Shaping a minibinder against the CARD of mouse NLRP1b

The target was the caspase recruitment domain (CARD) of NACHT, LRR and PYD domains-containing protein 1b, allele 1, a mouse inflammasome sensor. The site was a helical surface and its adjoining loops, where hydrophobic side chains lay beside charged and polar ones.

The target had this sequence: HFMDQHREQLVARVTSVDPLLDKLHGLVLNEESYEAVRAENTNQDKMRKLFNLSRSWSRACKDLFYQALKETHPHLVMDLLEKS

The starting design was a helical minibinder of 94 residues: SLSLKEKRKILIELLEKILKMNKKGASLKEVKKEILKFKSVFNSPNAIRRAELIFDKSYLKPEGVKEDLEDAKNAPEFQIQLMIAVLVVTAENL

This is the structural model for those sequences.
């Protein structure tokens, strides 16, 4: 999946993490997980926590993450697709 | 209202049925008809709304169905609901 291929780049370059989490809230992230990721102090640590949680996700959840990422960071997604 | 155990059973049975139909060369129209039998049994508006963002014919292909069947065995309730919803929405859009 796209998110697994680009883990390092996404950790380094995703800046609007809370908007991304809001799109995943209530579906991919239950309340406990949502709060746990939001509580991290940096964008990088939020993304690392999110990727740790993603180890248990079905492909439908990873597809929802990809759609949410396209909505919040469209230029980042386009750049990563062109360079891979 | 259906329990998580019942929802999981429904999803597994549906995925197994889709695999059998694919092996027998069933048309997408026949697969659609089978999936939509479960629409009235399953009601999760939130899961349906999210499935509309990601549905695709690939969710009905043997490779994806086999992956989903394995995932369904231990998936939490939200993922079960989403997986059923994606099948229903994909079928509606065939």
């Amino acid at each position: 999946h796209f998110m697994d291929q680009h883990r390092e780049q996404l950790v380094a370059r995703v800046t609007s993490v809370d908007p991304l989490l809001d799109k995943l809230h209530g579906l991919v992230l239950n309340e406990e997980s949502y709060e746990a990721v939001r509580a991290e102090n940096t964008n990088q640590d939020k993304m690392r926590k999110l990727f740790n949680l993603s180890r248990s996700w079905s492909r439908a959840c990873k597809d929802l993450f990809y759609q949410a990422l396209k909505e919040t960071h469209p230029h980042l997604v386009m750049d990563l697709l062109e360079k891979s | 209202s259906l329990s998580l155990k019942e929802k999981r059973k429904i999803l597994i049975e549906l995925l197994e049925k889709i695999l059998k139909m694919n092996k027998k060369g069933a048309s997408l129209k026949e697969v659609k008809k089978e999936i939509l039998k479960f629409k009235s049994v399953f009601n999760s508006p939130n899961a349906i709304r999210r499935a509309e963002l990601i549905f695709d014919k690939s969710y009905l292909k043997p490779e994806g169905v086999k992956e989903d069947l394995e995932d369904a065995k231990n998936a939490p309730e939200f993922q079960i609901q989403l997986m059923i919803a994606v099948l229903v929405v994909t079928a509606e859009n065939l």

On the target, Arg59, Ala60, Cys61, Asp63, Leu64 and Gln67 formed most of the helical part of the site, flanked by Ser58 in one loop and by Gly26 and Leu27 in another. All structures and all verdicts on binding came from computation, not from measurement. Each round mutated the best design so far, called the baseline, and compared the result with it.

In the first round, Arg50 in the binder's third helix was mutated to Met, and predicted binding was essentially unchanged. Arginine had rested against target Leu27 and Leu64 and formed a hydrogen bond with the backbone of target Lys23. Methionine gave up that bond but still met both leucines, while hydrogen bonds to target His1 and Arg59 appeared elsewhere. Its flexible, nonpolar chain apparently stood in for the hydrocarbon stem of arginine. With no advantage shown, it was not kept.

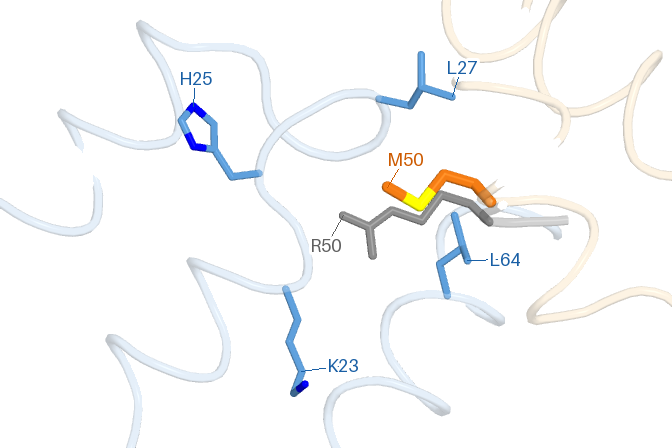
Binder Arg50 to Met near target Lys23, Leu27 and Leu64, with the old side chain gray, the new one orange and target residues blue. Each close-up shows one of several predicted models, with close polar atoms joined by dashes; the text goes by what most predictions agree on, which may be fewer bonds.

The second round combined two binder mutations, Arg50 to Phe and, in the fourth helix, Asp71 to Gln. The pair came out level with the baseline in the prediction. Phenylalanine lost the bond to target Lys23 but covered Leu27 and Leu64 and reached Gly26. Glutamine stayed against target Ser58, as aspartate had, and added a hydrogen bond to the backbone of target Arg59. Their separate effects were unknown, and neither was carried forward.

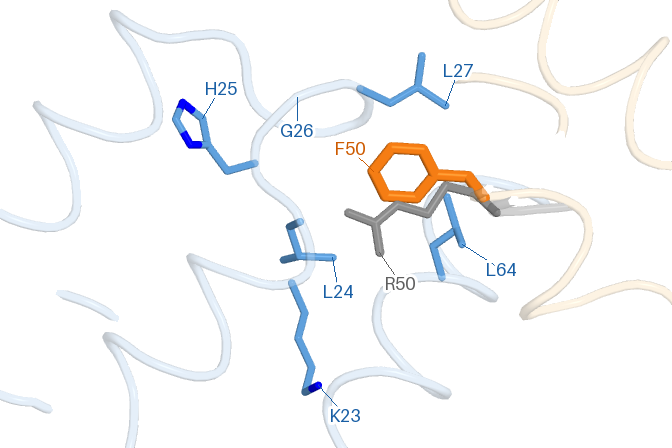
Binder Arg50 to Phe, with target Lys23 through Leu27 and Leu64.

Round three changed Ile54 to Tyr in the binder's third helix, which was predicted to be harmful. Isoleucine had sat against target Ala60, Asp63 and Leu64, in the middle of the site. The mutant could not be placed reliably on the target, so there were no new contacts to inspect. A long aromatic side chain may have been too bulky where the helices approached each other. Ile54 stayed.

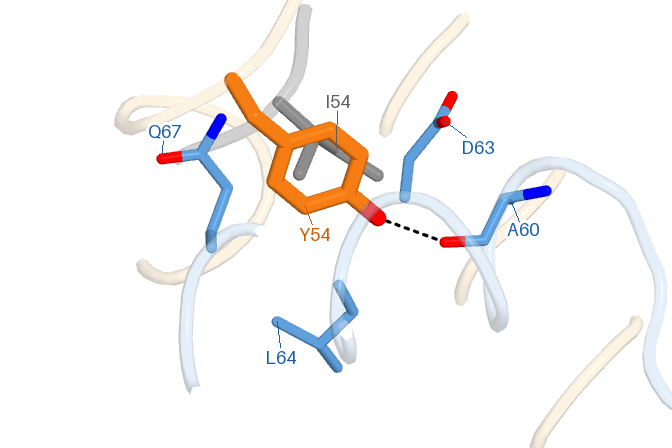
Binder Ile54 to Tyr, with target Ala60, Asp63, Leu64 and Gln67.

In round four, binder Arg50 to Leu left predicted binding about the same. Like methionine, leucine preserved the contacts with target Leu27 and Leu64 without the bond to Lys23. Elsewhere, target Arg59 lost its contact with binder Glu67 and its salt bridge with binder Asp68, and gained a hydrogen bond with binder Ser58. Neither the Lys23 bond nor the salt bridge therefore seemed indispensable. The baseline was retained.

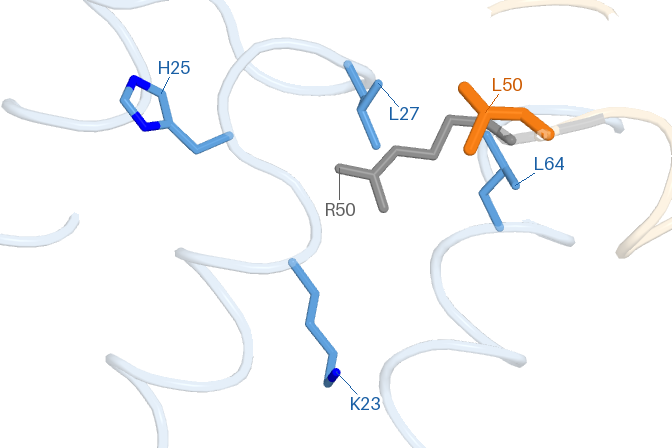
Binder Arg50 to Leu, with target Lys23, Leu27 and Leu64.

Round five tried binder Arg50 to Ile, and the design came out behind in the prediction. No trustworthy arrangement of the complex emerged to compare with arginine's contacts. Since leucine, of the same size, had been tolerated, shape was the likelier cause: isoleucine branches next to the backbone, which may have hindered its reach toward the target's leucines. The mutation was dropped.

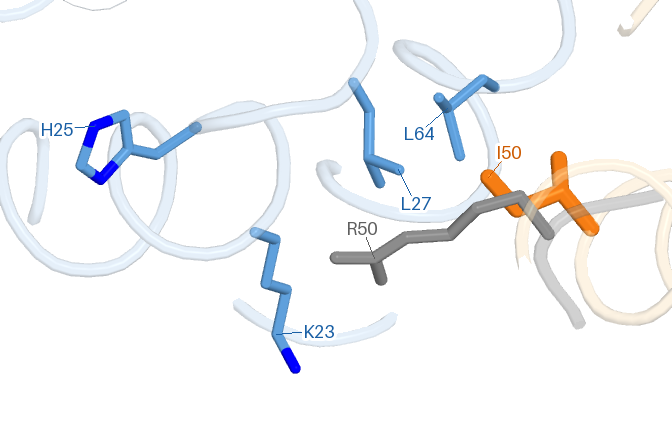
Binder Arg50 to Ile, with target Lys23, Leu27 and Leu64.

In round six, Leu53 to Tyr in the binder's third helix reduced predicted binding. Leucine had only grazed target Gln67, and the mutant's position on the target was uncertain, so the contacts did not explain the loss. The larger ring may have been hard to accommodate, and it was not adopted.

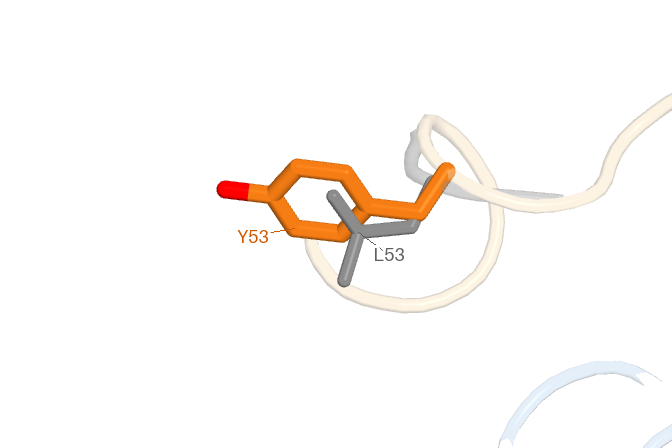
Binder Leu53 to Tyr, with no target residue near enough to be drawn.

Round seven mutated Gly64 to Lys in the binder's fourth helix, a change predicted to be harmful. Glycine had lain just within reach of target Arg59, and the lysine version gave no dependable model of the complex. A long, positive side chain could have crowded or repelled that arginine. Glycine remained.

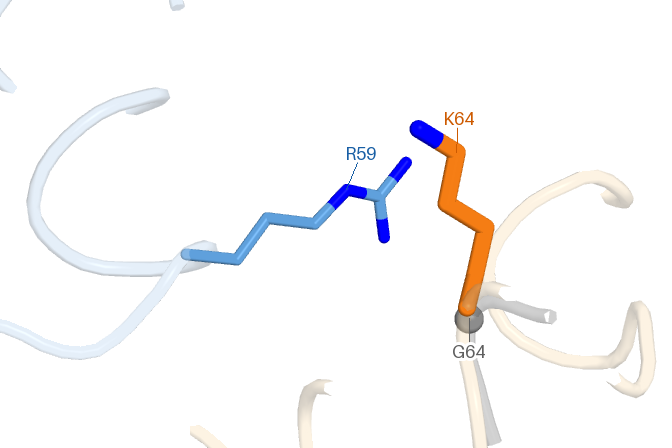
Binder Gly64 to Lys, with target Arg59.

In round eight, Leu82 to Val in the binder's fifth helix was predicted to be harmless, though no better. Leucine had pressed against target Ala60 and Leu64, whereas the shorter valine hardly reached them. Binder Asn46 and Phe78 also lost contact with target Leu27. A new hydrogen bond from binder Arg50 to the backbone of target Gly26 may have offset the looser packing. The baseline kept Leu82.

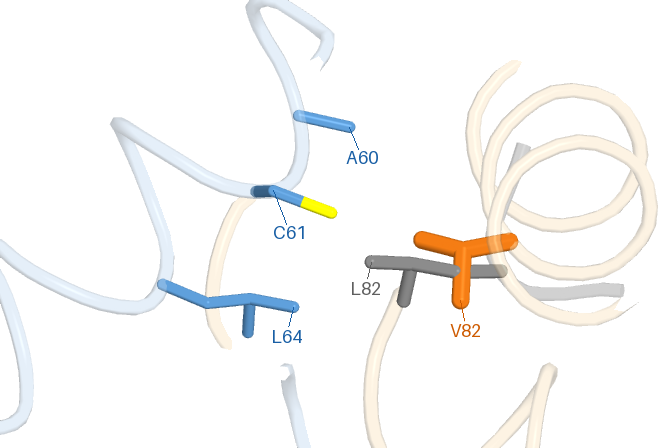
Binder Leu82 to Val, with target Ala60, Cys61 and Leu64.

Round nine changed Asp68 to Gln in the binder's fourth helix, and predicted binding was greatly improved. Aspartate had formed a salt bridge with target Arg59, yet glutamine made no lasting contact with the target. The gains lay elsewhere: binder Ser58 formed a hydrogen bond with target Arg59, binder Leu53 settled against target Gln67, and binder Phe78 met target Leu29. Meanwhile, binder Asn46 left target Leu27, and binder Gln79 lost its bond to the backbone of target Ser58.

A salt bridge does not always repay the cost of stripping water from its charges, and removing this one may have let the interface settle more favorably. Still, a similar exchange of partners at Arg59 had brought no gain in round four, so the contacts explained the result only in part. The Gln68 design became the baseline.

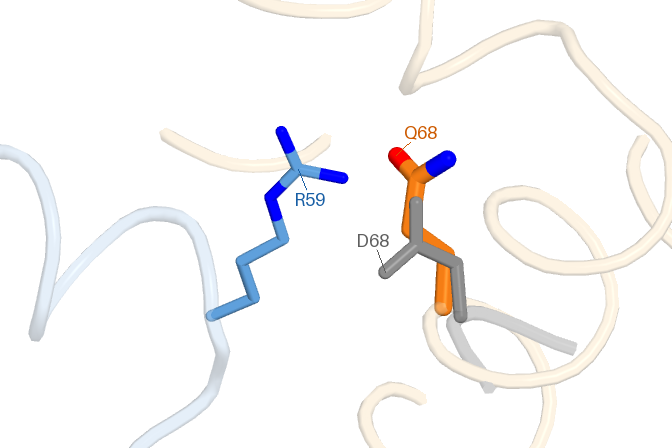
Binder Asp68 to Gln, with target Arg59.

In round ten, Gln79 to Asp in the binder's fifth helix came out slightly ahead in the prediction. In the new baseline, glutamine had bonded to the backbone of target Val28 and lain against Val28, Trp57 and Cys61. Aspartate kept the Cys61 contact and turned to target Ser58, forming hydrogen bonds with both its side chain and its backbone. A short carboxylate is a good acceptor for neighboring hydroxyl and amide groups, which may have helped. Binder Arg50 also bonded to the backbone of target Leu27, and binder Leu53 moved from target Gln67 to Leu27 and Leu64. Asp79 was carried forward.

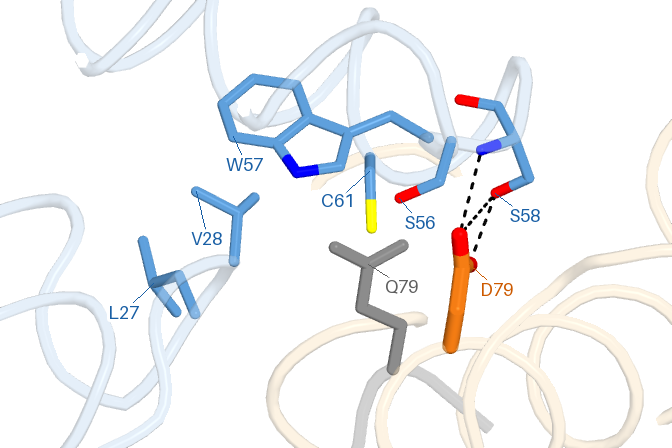
Binder Gln79 to Asp, with target Val28, Trp57, Ser58 and Cys61.

Round eleven tried binder Leu53 to Ile, which was predicted to be slightly helpful. Isoleucine retained leucine's contacts with target Leu27 and Leu64 and also reached Gln67. Set beside the earlier tyrosine, this suggested that the position suited a medium-sized aliphatic side chain, with the branching adjusting the fit. Ile53 joined the baseline.

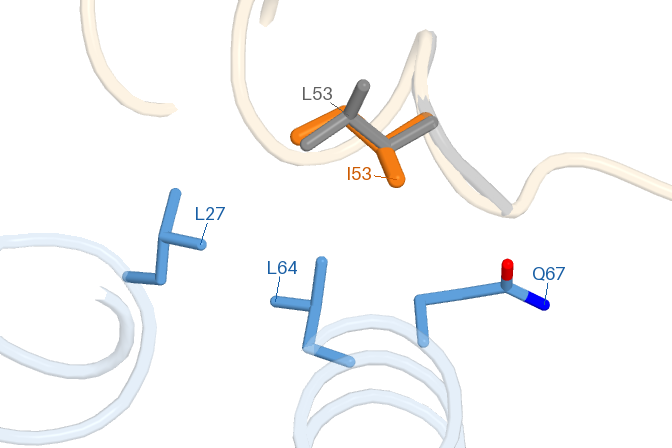
Binder Leu53 to Ile, with target Leu27, Leu64 and Gln67.

In round twelve, Asn74 to His in the binder's fourth helix made no appreciable difference to predicted binding. Neither side chain engaged the target consistently. Binder Phe78 lost its contacts with target Gly26, Leu27 and Val28 at no evident cost, suggesting that this packing contributed little. The mutation was set aside.

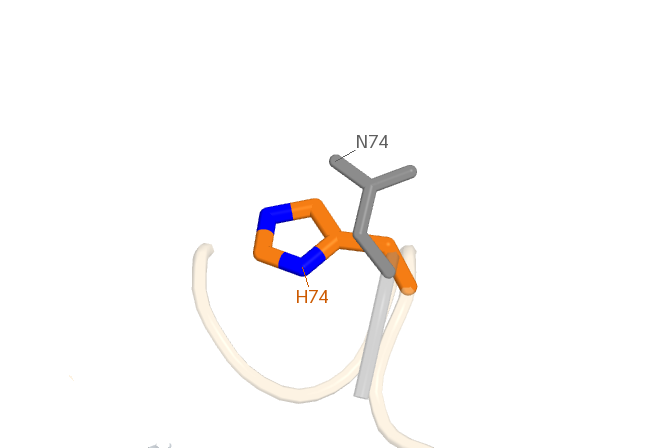
Binder Asn74 to His, with no target residue near enough to be drawn.

Round thirteen changed Arg49 to Gln in the binder's third helix, and predicted binding was about unchanged. Arginine had merely brushed target Gly26 and Leu27, and glutamine held no contact, although binder Glu67 gained a hydrogen bond to target His1. The position appeared to be peripheral, and Arg49 stayed.

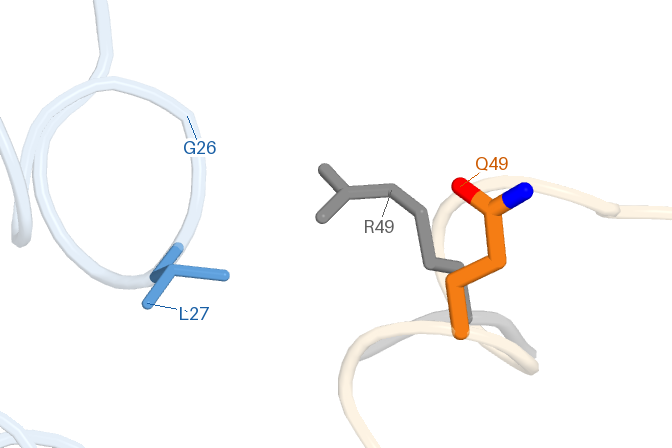
Binder Arg49 to Gln, with target Gly26 and Leu27.

In round fourteen, binder Ile54 to Asn came out far behind in the prediction. Where isoleucine had fitted against target Ala60, Asp63 and Leu64, the mutant found no convincing placement. A polar amide would probably have lacked hydrogen-bonding partners over the alanine and leucine. Together with the tyrosine result, this pointed to a need for a compact hydrophobic side chain. Ile54 was kept.

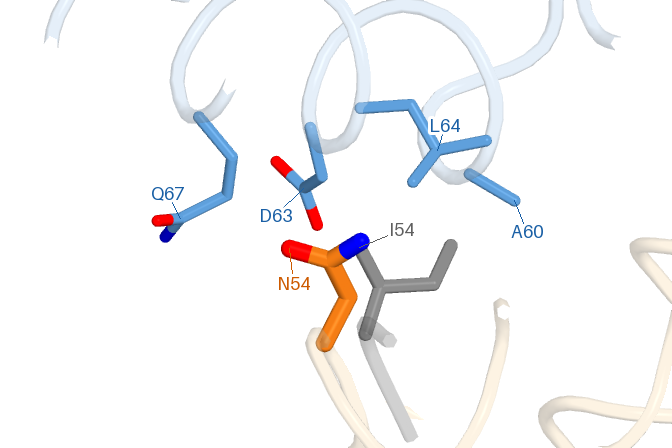
Binder Ile54 to Asn, with target Ala60, Asp63, Leu64 and Gln67.

Round fifteen applied binder Arg50 to Met to the current baseline, and predicted binding was reduced. Arginine had by now been both touching target Leu27 and bonding to its backbone. Methionine touched target Leu27 and Leu64 but could not supply that bond. Binder Ile53 lost contact with both leucines, and binder Phe78 with target Gly26. A mutation that had been neutral in the first round thus carried a cost, perhaps because arginine now helped to hold the target loop in place. It was not kept.

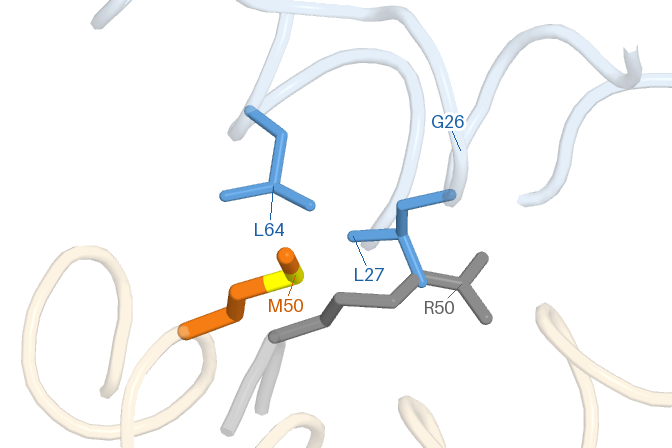
Binder Arg50 to Met, with target Gly26, Leu27 and Leu64.

In round sixteen, Tyr59 to Thr, in the loop after the binder's third helix, was predicted to be harmful. Tyrosine had lain over target Arg59 and Ala60 and formed a hydrogen bond with Asp63. Threonine also carries a hydroxyl, but it made no persistent contact, presumably for lack of reach. The bond from binder Ser58 to target Arg59 vanished too, along with some packing by binder Ile53. New contacts, including a salt bridge from binder Glu67 to target Arg59, evidently did not compensate, and Tyr59 remained.

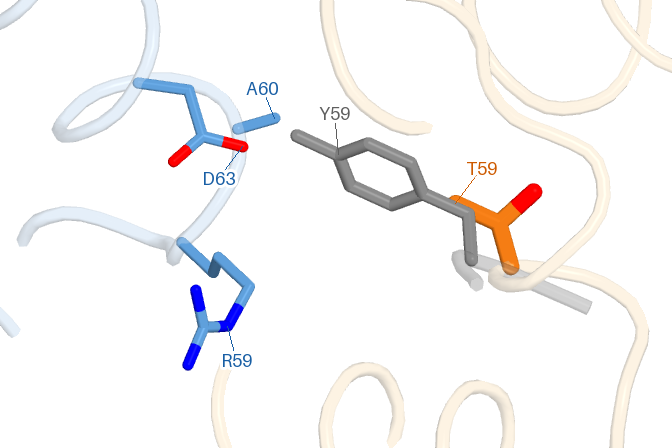
Binder Tyr59 to Thr, with target Arg59, Ala60 and Asp63.

Round seventeen paired Ala75 to Ser, in a binder loop, with Phe78 to Glu, in the fifth helix. Predicted binding was slightly improved. Alanine had made no regular contact, and serine only skimmed target Ser56 and Ser58. Phenylalanine had covered target Gly26, Leu27 and Val28, whereas glutamate just reached Asn30. Binder Ile53 lost contact with target Leu27, binder Tyr59 with target Ala60, and binder Asp79 gave up a hydrogen bond to target Ser58. These contacts did not account for the gain, and neither mutation could be credited alone. Both were kept.

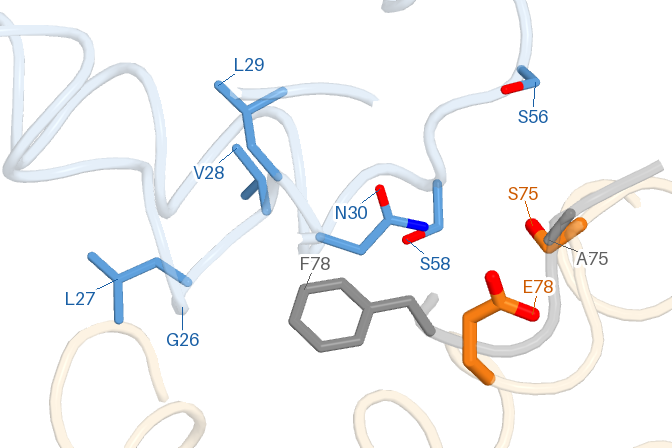
Binder Ala75 to Ser and Phe78 to Glu, with target Gly26 through Asn30, Ser56 and Ser58.

This design was the best overall. It carried Leu53 to Ile, Asp68 to Gln, Ala75 to Ser, Phe78 to Glu and Gln79 to Asp, and it came out far ahead of the start in the prediction, with a confidently modelled interface.

Its sequence was: SLSLKEKRKILIELLEKILKMNKKGASLKEVKKEILKFKSVFNSPNAIRRAEIIFDKSYLKPEGVKEQLEDAKNSPEEDIQLMIAVLVVTAENL

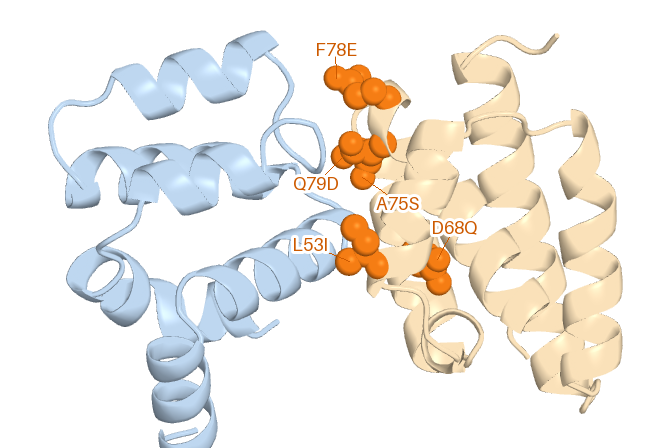
The whole final complex, with the target pale blue, the binder pale orange and the side chains that differ from the start as orange spheres.

Against this target, the predictions favored a hydrophobic center over Ala60 and Leu64, supplied by binder Ile53, Ile54 and Leu82. Aliphatic side chains of moderate size suited it. Tyrosine at 53 or 54 was disfavored, and asparagine at 54 strongly so, whereas position 82 tolerated valine. Beside that center, binder position 59 did better with tyrosine, whose ring covered target Arg59 while its hydroxyl reached Asp63, than with short threonine. Binder position 50 initially accepted methionine or leucine but not isoleucine, and favored arginine over methionine once it bonded to the backbone of target Leu27.

Around target Arg59, the favored design used binder Ser58, Glu67 and Asp71, while Asp71 and Met83 lay against target Ser58. Aspartate at binder position 79 gave a slight predicted gain, although it was not among the final design's main contacts, and an aromatic ring at 78 appeared dispensable. Near the target's arginine, the predictions argued against lysine in place of binder Gly64, and they strongly favored neutral glutamine at binder position 68 over an aspartate that formed a salt bridge.